The starting design is a nanobody that sits across the helices and strands of its target, a gammaproteobacterial RelE/ParE family toxin from a type II toxin-antitoxin system.

Target: MLTFGLEQADAYAAGMLERFTRIAEQPRLYQGIDHIRPGMRRSVYGAHAIYYREDGDGVLIVRILRGRDVSVALREGGET

Starting nanobody: QVQLVESGGGLVQAGGSLRLSCAASGRTFDYLTMGWFRQAPGKEREFVAVVIWSVGITDYAHSVKGRFTISRDNAKNTVYLQMNSLKPEDTAVYYCAVGNSVNLRKRYDYWGQGTQVTVSS

Numbering runs sequentially along each chain. In the binder's CDR3, V102 nestles among target F20, I23, A24, V59 and I61, while N100 and V102 pair backbone to backbone with target I61 and V59. Binder I52 and L104 also meet target F20, I57 lies against the same helix, and R107 forms a salt bridge with target D57.

All structures and outcomes here come from computation rather than experiment. Each round modifies the baseline, the best design so far.

## Round 1

Problem: What do D30S in CDR1 and D59M in CDR2 do?

Solution: Predicted binding is reduced. Position 30 has no steady contact either way. Methionine 59 trades target L17 for D10, A13 and A14, and the pose shifts. Binder N100 loses its backbone hydrogen bond, which may contribute to the decline.

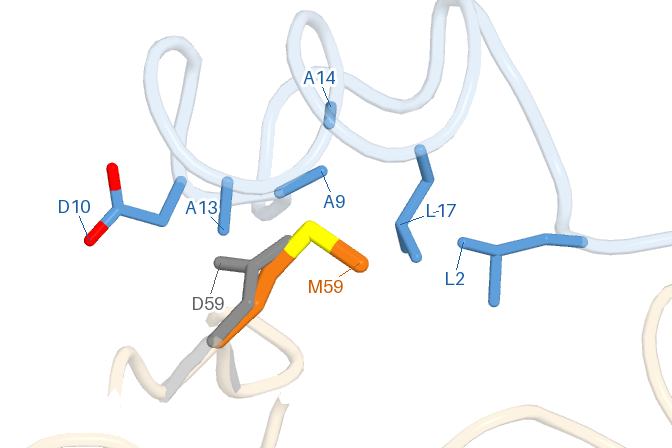
D59M near target D10, A13, A14 and L17, with the old side chain (gray) overlaid on the new pose, the new one orange and the target blue. Dashes in these pictures mark polar contacts in a single prediction; the discussion ignores those that don't recur across predictions.

## Round 2

Problem: How do V55L, N100Y and L104V fare?

Solution: They are computed to be strongly unfavorable. The original residues touch target I64, I61 and F20, respectively, so three contact points change at once. No reliable pose emerges to show which matters.

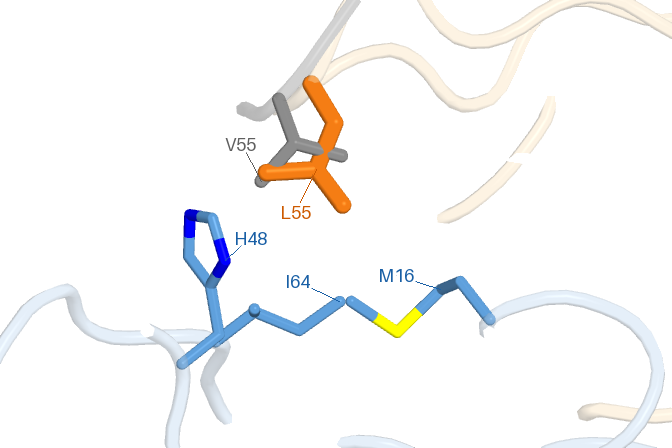
V55L beside target M16, H48 and I64.

## Round 3

Problem: What follows from D30R with L104Q?

Solution: Predicted binding is greatly reduced, and the placement is uncertain. Polar glutamine may be a poor replacement for leucine against target F20, though D30R cannot be excluded.

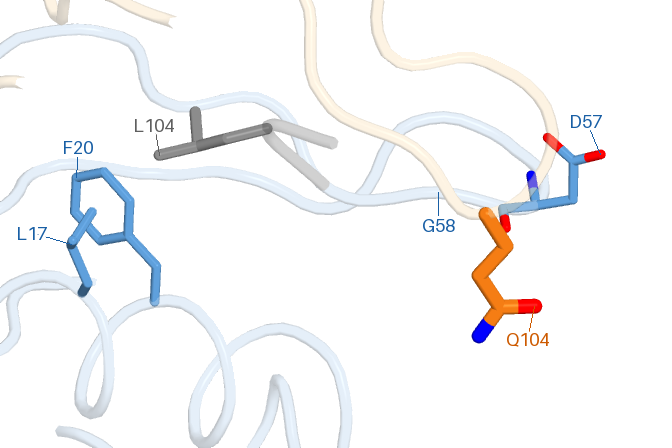
L104Q overlaid on the earlier pose, near target L17 and F20.

## Round 4

Problem: Suppose two methionines enter, as I52M and S101M?

Solution: The variant is far inferior by the score, with no dependable pose. Binder I52 normally rests on target F20, and S101 grazes target V59 and L60. A longer, flexible side chain might fit either site poorly.

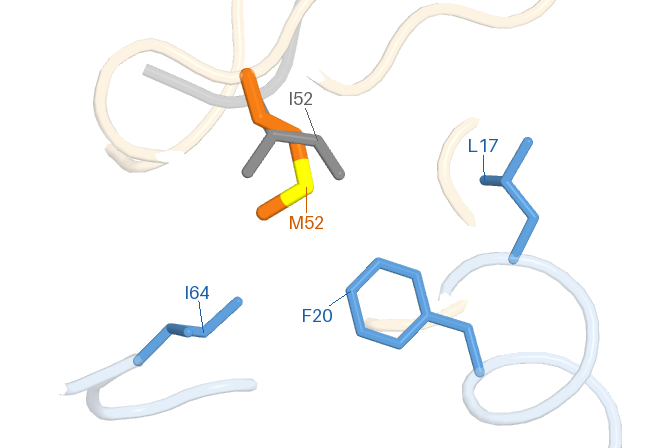
I52M beside target L17, F20 and I64.

## Round 5

Problem: What about S54G, V55E and S101G?

Solution: They are predicted to be very harmful, leaving the pose unresolved. Glutamate puts a charge where valine meets hydrophobic target I64, and the glycines may loosen their loops.

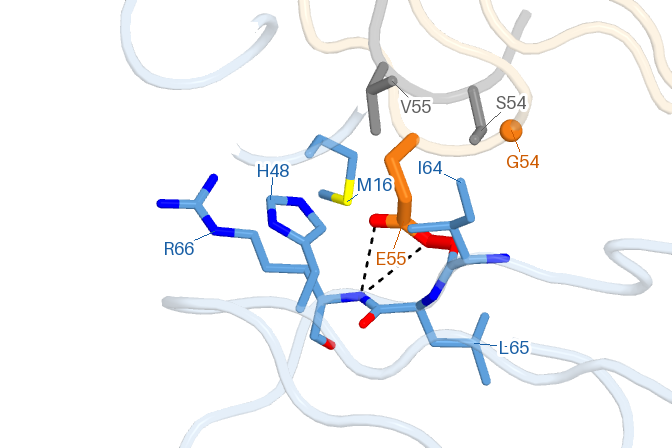
V55E and S54G near target H48 and I64.

## Round 6

Problem: Do D30S, S54E and V102I make a difference?

Solution: Predicted binding is essentially unchanged, so the baseline stays. Binder I102 keeps all of valine's contacts, and S30 makes no steady ones. E54 gains a hydrogen bond to the backbone of target I64, without net benefit for the set.

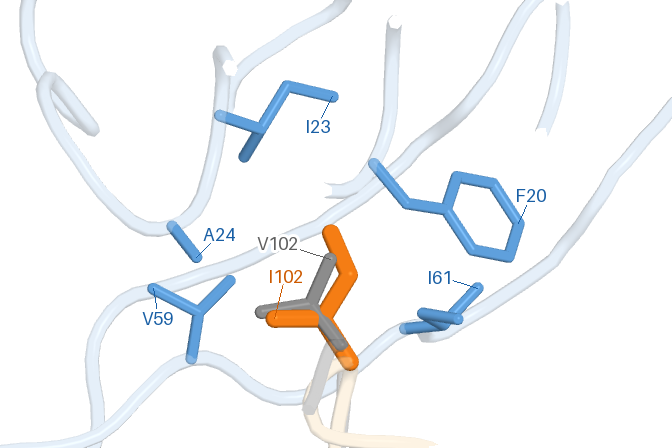
V102I among target F20, I23, A24, V59 and I61.

## Round 7

Problem: How do F29S, L32I and I57V compare with the baseline?

Solution: The variant is predicted to bind more tightly and becomes the baseline. Position 29 has no steady contact. Binder I32 keeps target I61 but loses I64, and V57 keeps target A13 and L17 but loses M16. Although V55 gains target H48, the contacts do not clearly explain the improvement.

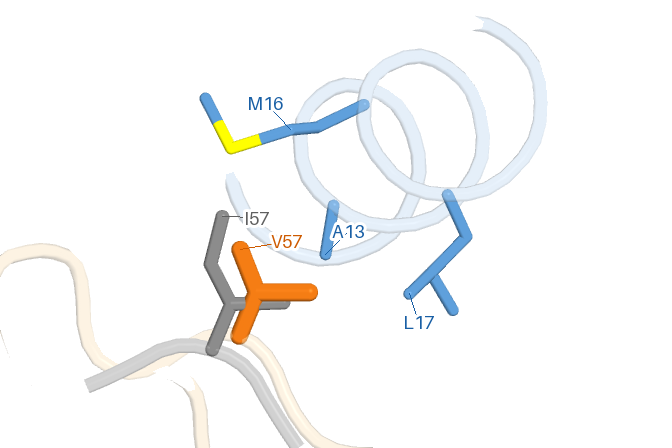
I57V beside target A13, M16 and L17.

## Round 8

Problem: What happens with S54V and V57W in CDR2?

Solution: Predicted binding is sharply reduced, and no pose can be trusted. Tryptophan may be too bulky for valine's place against target A13 and L17, though position 54 also loses its polar group beside target I64.

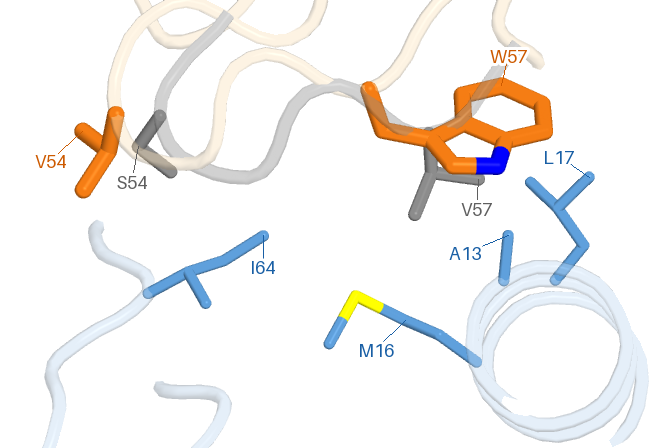
V57W and S54V with target A13, M16, L17 and I64.

## Round 9

Problem: What is the effect of I32R, S54G and L104F?

Solution: They are predicted to be harmless but are not kept. Binder F104 adds target L17, G54 grazes target H48 and I64, and R32 hydrogen-bonds to the backbone of target V62. Possibly offsetting this, R32 approaches the like charge of target R63, and V102 loses target F20 and I23.

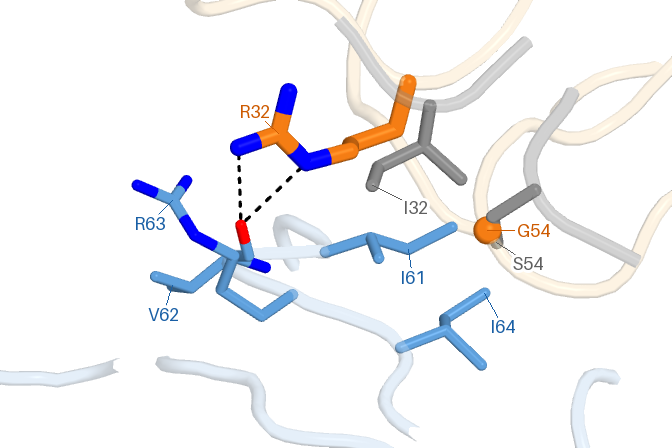
I32R and S54G near target I61, V62, R63 and I64.

## Round 10

Problem: Where do T33K, S54D and L104I lead?

Solution: Predicted binding is improved, and all three carry forward. Isoleucine 104 touches target L17 as well as F20, plausibly covering the hydrophobic helix face better, though its effect is not isolated. Binder K33 has no steady contact, and D54 only brushes target I64, as serine does.

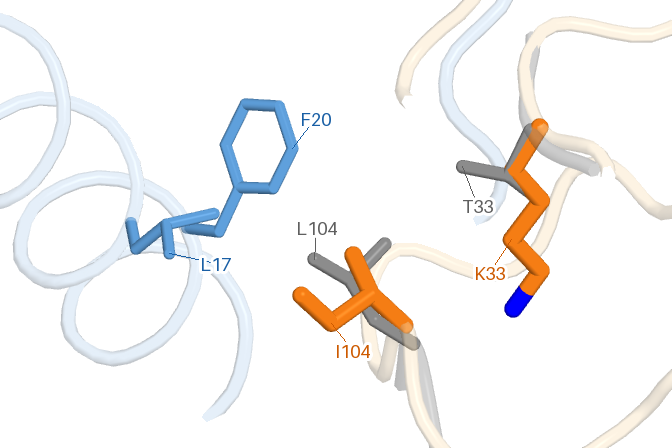
L104I and T33K with target L17 and F20.

## Round 11

Problem: How does the design respond to I32L, D54N and D59N?

Solution: It is predicted to bind more weakly. Yet L32 adds target F20 and I64, N54 hydrogen-bonds to the latter's backbone, and N59 keeps target L17. Removing two negative charges, or losing binder N100's contact with target L60, may outweigh those gains.

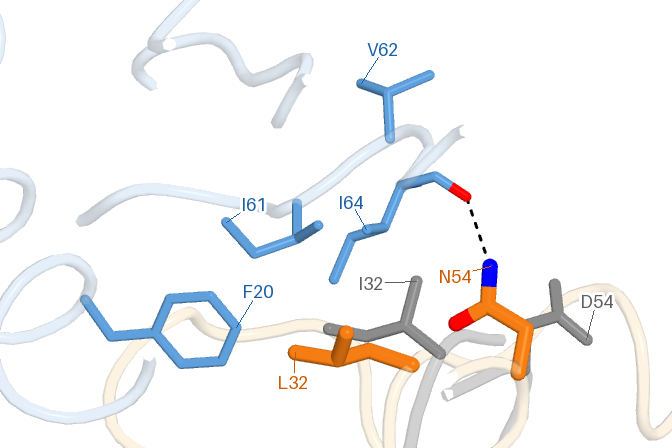
I32L and D54N near target F20, I61 and I64.

## Round 12

Problem: What do I32W and V102R bring?

Solution: The pair is computed to be highly unfavorable, with no credible placement. A long, charged arginine probably does not suit valine's hydrophobic pocket, and tryptophan may crowd target I61.

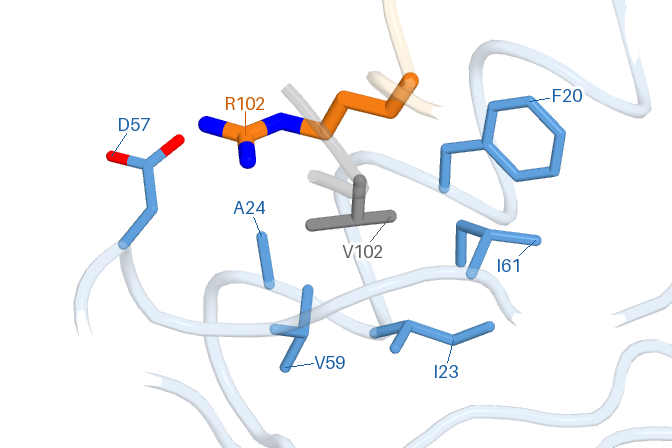
V102R among target F20, I23, A24, V59 and I61.

## Round 13

Problem: How does combining I32L, S101G and V102I turn out?

Solution: It is inferior by the score. Binder I102 preserves the pocket contacts and L32 adds target F20, but target L60 now meets binder R107 instead of N100. Glycine may make the backbone-paired stretch too flexible, although I32L is also a candidate.

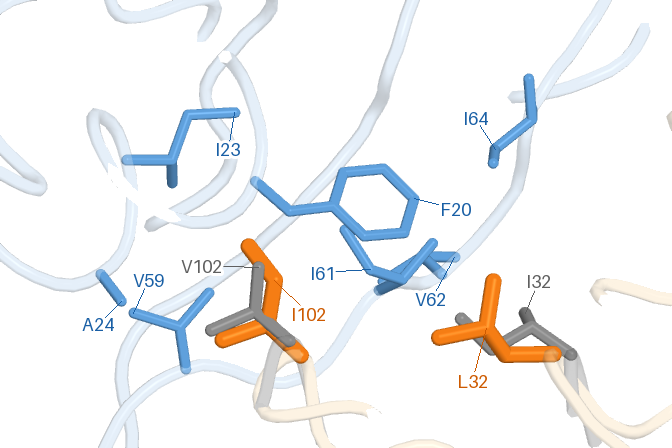
V102I and I32L with target F20, V59 and I61.

## Round 14

Problem: What comes of V57I with S101N?

Solution: These substitutions are predicted to be helpful and join the baseline. Isoleucine's extra carbon regains target M16, while N101 skims target G58 as well as V59 and L60. Elsewhere, binder D54 gains a salt bridge with target R63. Either substitution could be responsible.

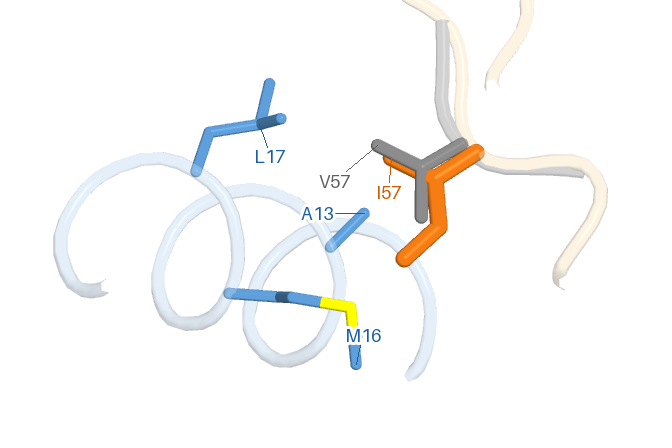
V57I beside target A13, M16 and L17.

## Round 15

Problem: What if I32L, N100I and V102Y arrive together?

Solution: The result is far inferior by the score and cannot be placed reliably. Tyrosine may overfill the pocket that accepts valine or isoleucine. However, all three original residues contact target I61, so the cause could be shared.

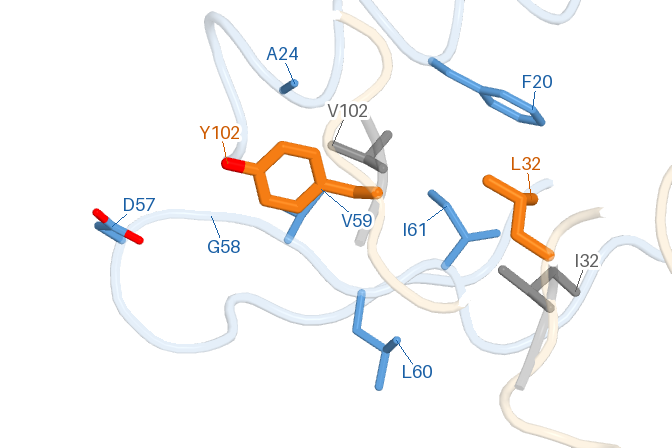
V102Y and I32L near target F20, A24, V59 and I61.

## Round 16

Problem: How do V102I and R107K in CDR3 perform?

Solution: Predicted binding is about unchanged, and the baseline stands. Isoleucine again reproduces valine's contacts. Lysine hydrogen-bonds to the backbone of target D57, which arginine by now touches only lightly.

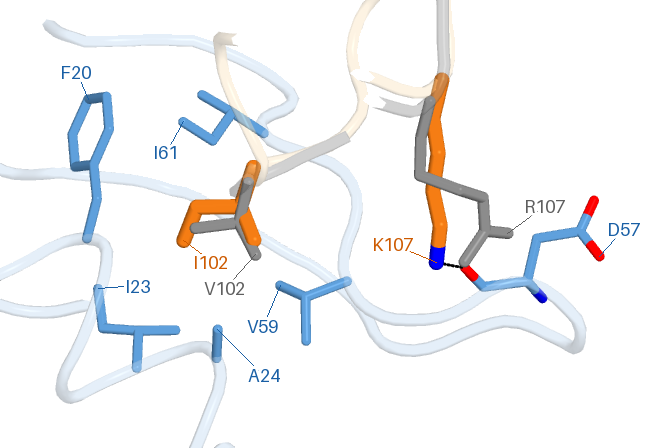
V102I and R107K with target F20, D57, V59 and I61.

## What the predictions favor

The best design comes from round 14 and is far superior to the start by the score. It carries F29S, L32I, T33K, S54D, S101N and L104I, and its interface is confidently modelled.

Final nanobody: QVQLVESGGGLVQAGGSLRLSCAASGRTSDYIKMGWFRQAPGKEREFVAVVIWDVGITDYAHSVKGRFTISRDNAKNTVYLQMNSLKPEDTAVYYCAVGNNVNIRKRYDYWGQGTQVTVSS

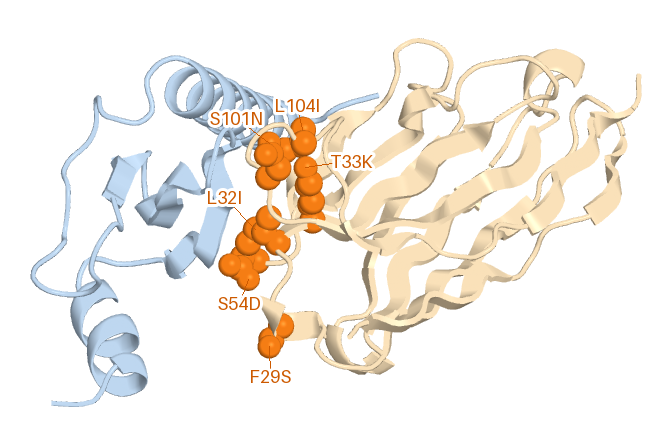
The final complex, with the target pale blue, the binder pale orange and side chains that differ from the start as orange spheres.

The predictions favor a compact hydrophobic anchor, valine or isoleucine, at binder position 102, with backbone hydrogen bonds from 100 and 102 to the target strand. Around it, the best design uses branched aliphatic side chains: I52, I57 and I104 cover the target helix from A13 to F20, I32 meets target I61, and V55 meets target H48 and I64. At the edge, binder D54 complements the positive charge of target R63.

Because substitutions always come in groups, individual preferences remain inferences. The predictions argue against charge at 55 or 102, large aromatics at 57 or 102, a smaller or polar residue at 104, and changes that disturb the backbone pairing of CDR3.